# Substitutions in a minibinder against pyridoxamine 5'-phosphate oxidase

The target is pyridoxamine 5'-phosphate oxidase from Gammaproteobacteria.

Target sequence: MPKRMSISERESFLSEVQVGIVGIDEKKRSPRIVPLWYSFDPNIGITIIVKESSKKLKLLKLAMRFSICVQKATLPYKHVSVQGPIVDIRPCDDLIDLSKMVYRYMGDVAGTEYLNERSPEKSVVLVMKPEKWITADYT

Starting binder sequence: GASAADAALSPEEIRLAIKHIRSLMKLNMTPAQRKRWARHLRRALKRLVKYIKREGPTDEARELLRLIKGFMGSDLTPEERAAIRKYLGS

Predicted complex (target, then binder):
């Protein structure tokens, strides 16, 4: 049987740079499952950024909550799944919000090139407050 | 009233803006790319001035002012240039 993670262990695992698999309710259908970059701060919650015109944003606004699962895909396996309500929706500031996210995953040099060459399409920041956790550590 | 989009920058946001501008200055940007970031910096300048009015011109705030001035140059309006001069002390 895998171990449950302590609070510090699950927060540390979420803080590692990993792609999150986000689940979004889609009425009358199975949930939409999408890989997304995310960030985590225990005082803020889980932050994702999506394009303003996306179907993801429409579904997120209808549901006002989402799930995210993060995993270590090599032995020994670990995963953290967490869900909760969306507590903040606001326009993304590419200089502040997007750059922080991009730097997390790509670093400053590659991240700056990415940001500079990115389409200027508007994005939206969403913040989820963690409510329910499911964790497993197979170490 | 003021929205979250118009809120003063936080100290963390000032540091992020400094990092990003410094990194942008290392790139060869097209005029369109430079103009795009100038629009973001214009908004950041307004939010920085709100921070300075509340907290005073900290060293990091002054550094961001210098970087915005250097990046935008002649793209600054007279009003923006005056605000920068006021808080840089010259």
């Amino acid at each position: 049987m895998p171990k449950r993670m302590s609070i510090s262990e699950r927060e540390s695992f979420l803080s590692e740079v990993q792609v999150g698999i986000v689940g979004i309710d889609e009425k009358k259908r199975s949930p939409r499952i999408v890989p997304l970059w995310y960030s985590f701060d225990p005082n803020i919650g889980i932050t994702i950024i999506v394009k303003e015109s996306s179907k993801k944003l429409k579904l997120l606004k209808l549901a006002m909550r989402f799930s995210i699962c993060v995993q270590k895909a090599t032995l020994p396996y670990k995963h953290v799944s967490v869900q909760g309500p969306i507590v903040d929706i606001r326009p993304c500031d590419d200089l502040i919000d997007l750059s922080k996210m991009v730097y997390r995953y790509m670093g400053d040099v590659a991240g700056t090139e990415y940001l500079n060459e990115r389409s200027p399409e508007k994005s939206v920041v969403l913040v989820m407050k963690p409510e329910k956790w499911i964790t497993a550590d197979y170490t | 009233g003021a929205s979250a989009a118009d809120a003063a920058l936080s100290p963390e946001e000032i540091r992020l803006a400094i990092k990003h501008i410094r990194s942008l200055m290392k790139l060869n940007m097209t005029p369109a790319q430079r103009k795009r970031w100038a629009r973001h910096l214009r908004r950041a300048l307004k939010r920085l001035v709100k921070y300075i009015k509340r907290e005073g011109p900290t060293d990091e705030a002054r550094e961001l002012l210098r970087l915005i001035k250097g990046f935008m140059g002649s793209d600054l309006t007279p009003e923006e240039r005056a605000a920068i001069r006021k808080y840089l002390g010259s």

Every structure and binding outcome here comes from computation, not measurement.

## Candidate 1

Is the binder predicted to bind worse after p.Ala17Arg than the incumbent, which is the starting design?

Result: Yes, far worse. The binder's Ala17, in helix 1, packs against the target's Leu95. With arginine, the complex cannot be placed reliably, so the new contacts are unknown. A long, charged side chain probably fits poorly where a methyl group meets a hydrophobic surface.

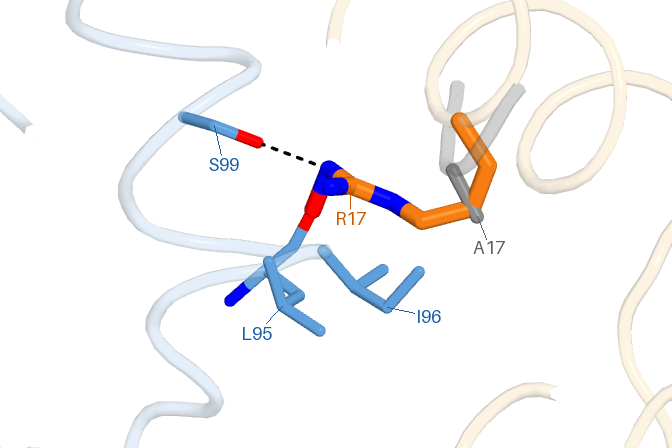
The p.Ala17Arg site, with the old side chain in gray, the new one in orange and target residues Leu95, Ile96 and Ser99 in blue. In every panel, a dashed line is a polar contact in that particular model; some don't hold up in repeat predictions, and the text doesn't count them.

## Candidate 2

How does p.His40Asn alter the way the binder recognises the target?

Result: Predicted recognition is essentially unchanged, and the incumbent stays. In binder helix 2, His40 rests against the target's Asp94, whereas asparagine rests against Leu95. The binder's Arg36 loses its salt bridge to Asp94 but gains a hydrogen bond to the target's Asn116 backbone. These exchanges may roughly cancel.

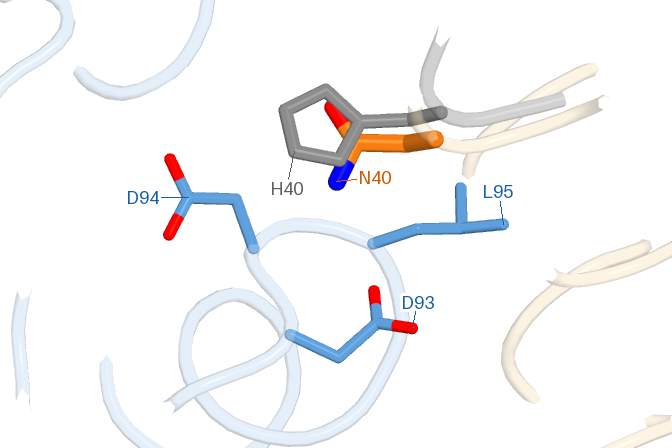
The p.His40Asn site with target residues Asp93, Asp94 and Leu95.

## Candidate 3

Might the p.Lys19Ser variant be expected to bind the target more poorly?

Result: No; binding should be similar, and the incumbent is kept. Lys19, in binder helix 1, lies against the target's Tyr103 and Asp108 and forms a salt bridge with the latter. Serine offers only a hydrogen bond to Asp108, which apparently suffices. The binder's His20 also trades its hydrogen bond to Tyr103 for one to the target's Leu95 backbone, with no evident net cost.

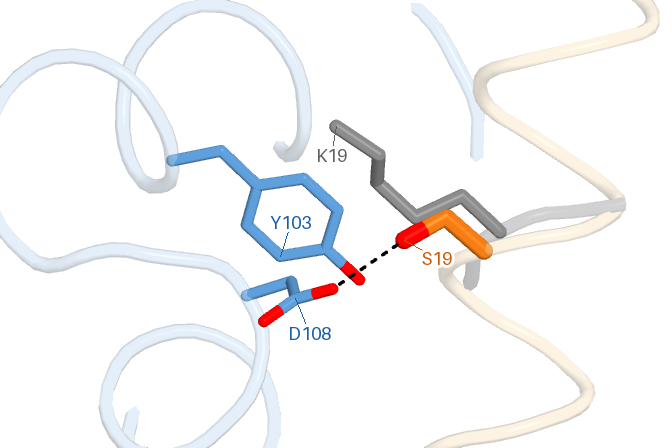
The p.Lys19Ser site with target residues Tyr103 and Asp108.

## Candidate 4

Does p.Ala17Glu make a worse binder than the incumbent?

Result: Yes, predicted binding is far worse. Glutamate replaces the binder methyl group that meets the target's Leu95, and no dependable binding arrangement emerges. Since both charges fare badly here, the likely problem is size or the burial of a charge, whatever its sign.

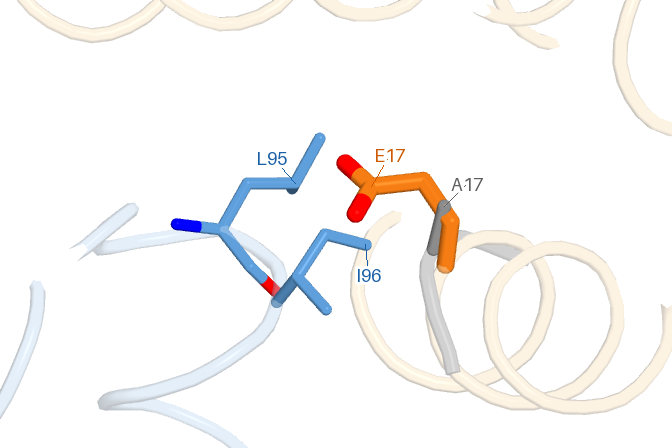
The p.Ala17Glu variant laid onto the earlier design's pose, with target residues Leu95 and Ile96.

## Candidate 5

What does p.Glu13Thr do to recognition of the target?

Result: Recognition is predicted to worsen. Glu13, in binder helix 1, packs against the target's Ile96, and so does threonine. The binder's His20 switches hydrogen-bond partners much as it does in the harmless candidate 3, so the contacts offer no clear explanation. Threonine's weaker preference for helices may contribute.

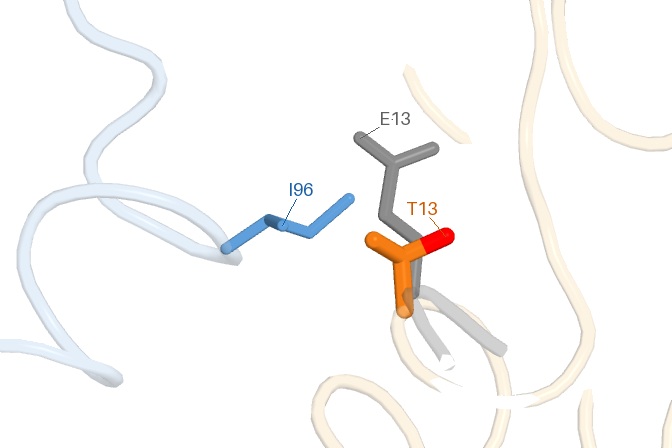
The p.Glu13Thr site with target residue Ile96.

## Candidate 6

Should poorer binding be expected of the p.Met29Tyr variant?

Result: Yes, much poorer binding is expected. Met29, in the binder loop between helices 1 and 2, packs against the target's Asn116. Tyrosine only grazes that residue, and the binder's His20 and Leu24 both lose their packing against the target's Thr112. A rigid ring may be unable to settle where flexible methionine does, disturbing its neighbours.

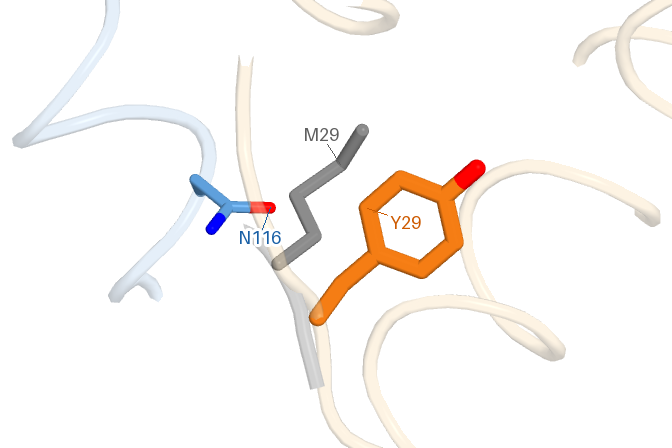
The p.Met29Tyr site with target residue Asn116.

## Candidate 7

Is the binder worse than the incumbent after p.Trp37Arg?

Result: Yes, it is predicted to bind far worse. Trp37, in binder helix 2, covers the target's Asp94, Leu95 and Leu115 and hydrogen-bonds to Asn116. The arginine variant yields no trustworthy model of the complex. Arginine can donate hydrogen bonds, but it probably cannot replace a broad, largely nonpolar ring against the leucines.

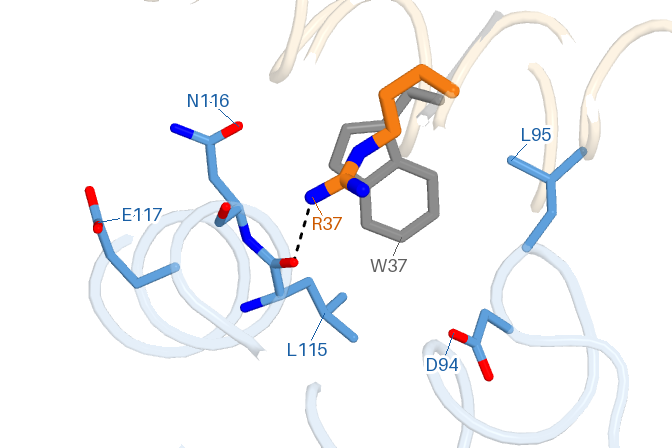
The p.Trp37Arg site with target residues Asp94, Leu95, Leu115, Asn116 and Glu117.

## Candidate 8

How does p.Met29Ala change the binder's recognition of the target?

Result: Predicted recognition worsens, though less than with tyrosine. Alanine in this binder loop hardly reaches the target's Asn116, against which methionine packs. Unlike tyrosine, it leaves the binder's Leu24 in contact with the target's Thr112. Together, the variants suggest that losing methionine's fit is costly and that adding ill-fitting bulk costs more.

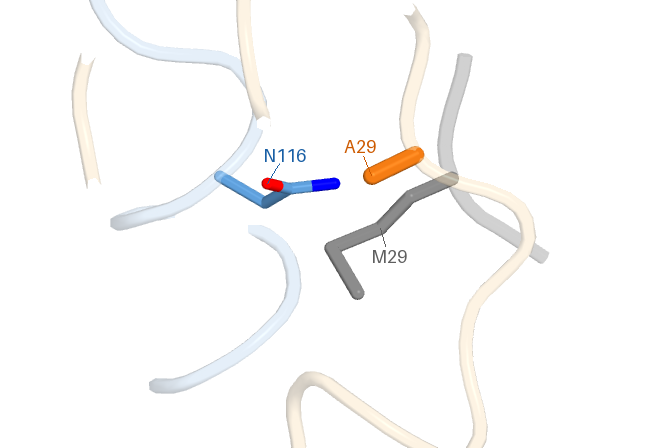
The p.Met29Ala site with target residue Asn116.

## Candidate 9

Might the p.Trp37Leu variant bind the target more poorly?

Result: Yes, far poorer binding is expected. Leucine keeps this binder position hydrophobic but only brushes the target's Leu95. Gone are tryptophan's packing against Asp94 and Leu115 and its hydrogen bond to Asn116. Taken with the arginine variant, this suggests that the site needs the indole ring's combination of breadth, nonpolar surface and a hydrogen-bond donor.

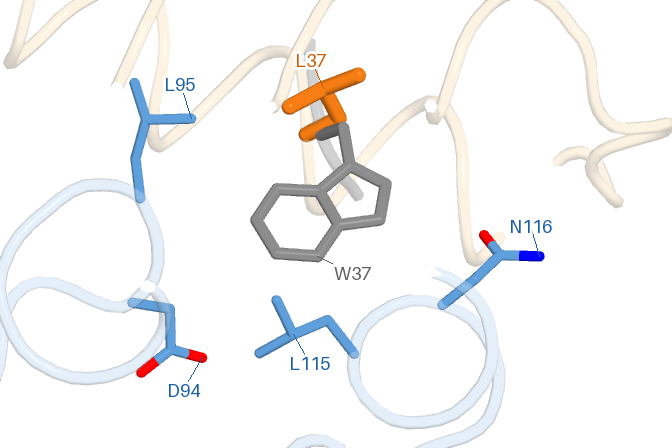
The p.Trp37Leu site with target residues Asp94, Leu95, Leu115 and Asn116.

## Candidate 10

Does p.Ala44Leu leave the binder worse than the incumbent?

Result: Yes, it is predicted to bind worse. Ala44, in binder helix 2, scarcely meets the target's Leu95, while leucine packs against both Leu95 and Ile96. However, the binder's Ala17 loses its own contact with Leu95, and His20 loses its contact with the target's Thr112. The larger side chain may displace existing packing, so extra hydrophobic contact at one position need not help overall.

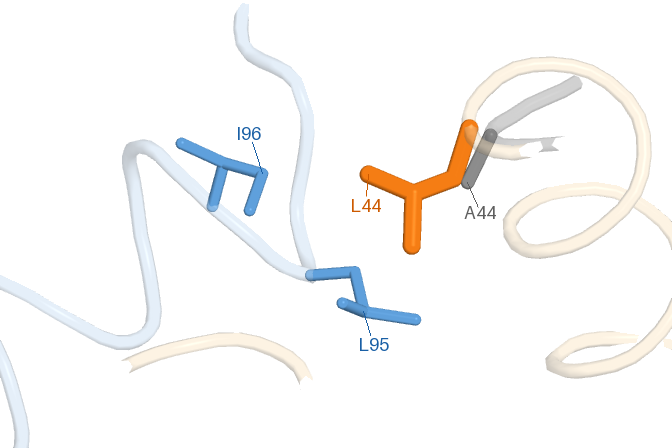
The p.Ala44Leu site with target residues Leu95 and Ile96.

## Candidate 11

How does p.Gln33Glu affect recognition of the target?

Result: Recognition worsens in the prediction. Gln33, in binder helix 2, packs against the target's Asn116 and hydrogen-bonds to both its side chain and its backbone. Glutamate keeps the packing and the side-chain bond but loses the backbone bond. The likely reason is that an amide can both donate and accept hydrogen bonds, whereas a carboxylate only accepts them.

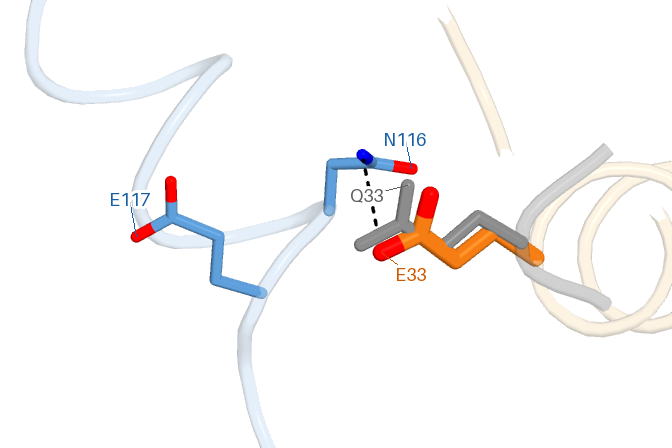
The p.Gln33Glu site with target residues Asn116 and Glu117.

## Candidate 12

Might the p.His40Tyr variant be expected to bind more poorly?

Result: No; it should bind better, and it becomes the incumbent. The binder's His40 packs only against the target's Asp94. Tyrosine spreads across Asp93, Asp94 and Leu95 and hydrogen-bonds to Asp94, while contacts elsewhere hold steady. A larger ring with a polar tip seems to suit this mixed acidic and hydrophobic patch, where the smaller asparagine brings no gain.

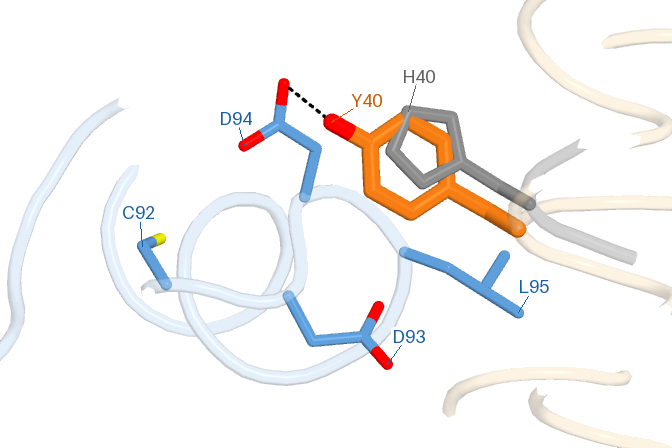
The p.His40Tyr site with target residues Cys92, Asp93, Asp94 and Leu95.

## Candidate 13

Is the binder worse after p.Leu24Asn than the incumbent, which now carries Tyr40?

Result: Yes, predicted binding is far worse. Leu24, in binder helix 1, packs against the target's Thr112 and Asn116. With asparagine, the binder finds no convincing position on the target. Although both target residues are polar, they appear to favor a nonpolar partner here, perhaps because an amide would shed water without finding replacement hydrogen bonds.

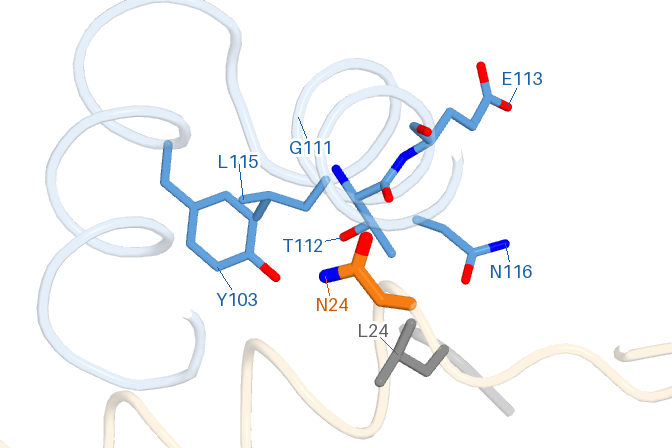
The p.Leu24Asn variant laid onto the earlier design's pose, with target residues Tyr103, Gly111, Thr112, Glu113, Leu115 and Asn116.

## Candidate 14

How does p.Leu27His alter the way the binder recognises the target?

Result: Predicted recognition worsens. Leu27, in the binder loop after helix 1, lies across the target's Thr112, Glu113 and Asn116. Histidine retains only Thr112, which the binder's His20 and Leu24 no longer pack against. A new hydrogen bond from the binder's Ser23 to Thr112 apparently does not compensate. The flat, polar ring probably fits this surface less well than leucine.

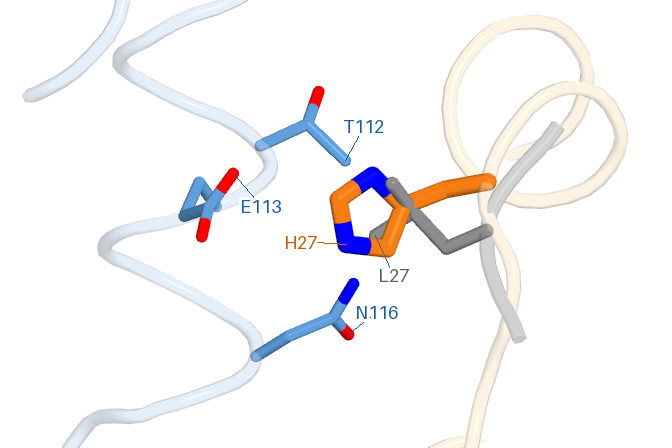
The p.Leu27His site with target residues Thr112, Glu113 and Asn116.

## Candidate 15

Would the p.Glu12Asp variant be expected to bind more poorly?

Result: No; binding should be similar, so the incumbent stands. Glu12, in binder helix 1, forms a salt bridge with the target's Lys100. The shorter aspartate keeps the charge but makes no lasting contact with the target. The bridge therefore seems to contribute little, as is common for ion pairs exposed to water.

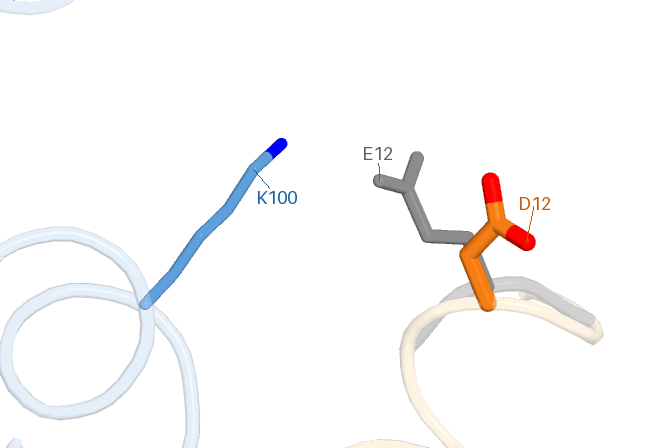
The p.Glu12Asp site with target residue Lys100.

## Candidate 16

Does p.Ser23Asn make a worse binder than the incumbent?

Result: No, it is predicted to bind better, and it becomes the incumbent. Ser23, in binder helix 1, packs against the target's Thr112. Asparagine keeps that contact and also hydrogen-bonds to the side chain and backbone of the target's Asp108. The binder's Lys19 loses its salt bridge to Asp108, but candidate 3 suggests that bridge is dispensable. The amide's added reach and hydrogen bonding probably account for the gain.

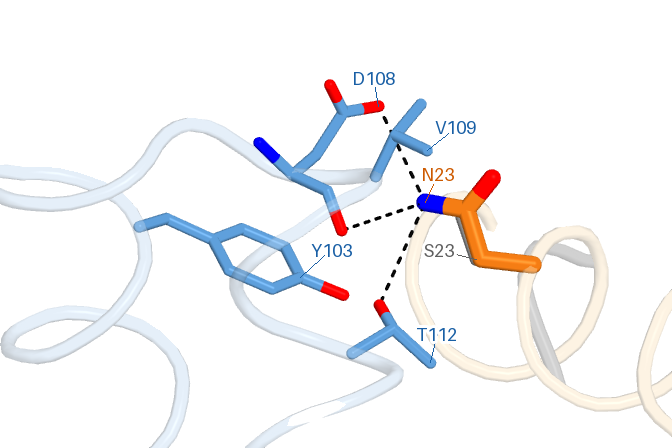
The p.Ser23Asn site with target residues Tyr103, Asp108, Val109 and Thr112.

## What the predictions favor

The best design is p.Ser23Asn + p.His40Tyr. Its interface is modelled with confidence, and it is predicted to bind better than the starting design.

Final binder sequence: GASAADAALSPEEIRLAIKHIRNLMKLNMTPAQRKRWARYLRRALKRLVKYIKREGPTDEARELLRLIKGFMGSDLTPEERAAIRKYLGS

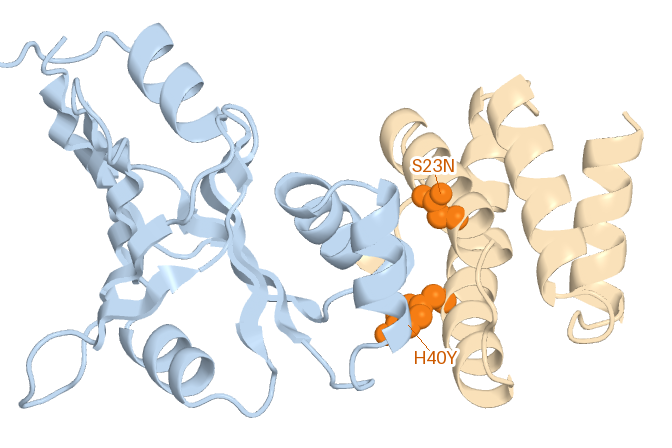
The whole final complex, with the target in pale blue, the binder in pale orange and the side chains that differ from the start as orange spheres.

The predictions favor a binder that covers the target's Leu95 and Leu115 and fits closely along Thr112 and Asn116. On the binder, that means a broad tryptophan at 37, a small alanine at 17, nonpolar leucines at 24 and 27, and a flexible methionine at 29. The binder's His20 also lies centrally, against the target's Tyr103, although it is never substituted here.

Around this core, the predictions favor neutral side chains that combine packing with hydrogen bonding: binder Gln33 with target Asn116, binder Tyr40 with target Asp94, and binder Asn23 with target Asp108. The salt bridges from binder positions 12 and 19 appear less important, each being lost with little predicted effect.

The changes to avoid on the binder are long, charged residues at 17, polar replacements at 24 and 27, and arginine or leucine at 37. The predictions also disfavor tyrosine or alanine at 29, glutamate at 33, threonine at 13 and the added bulk of leucine at 44.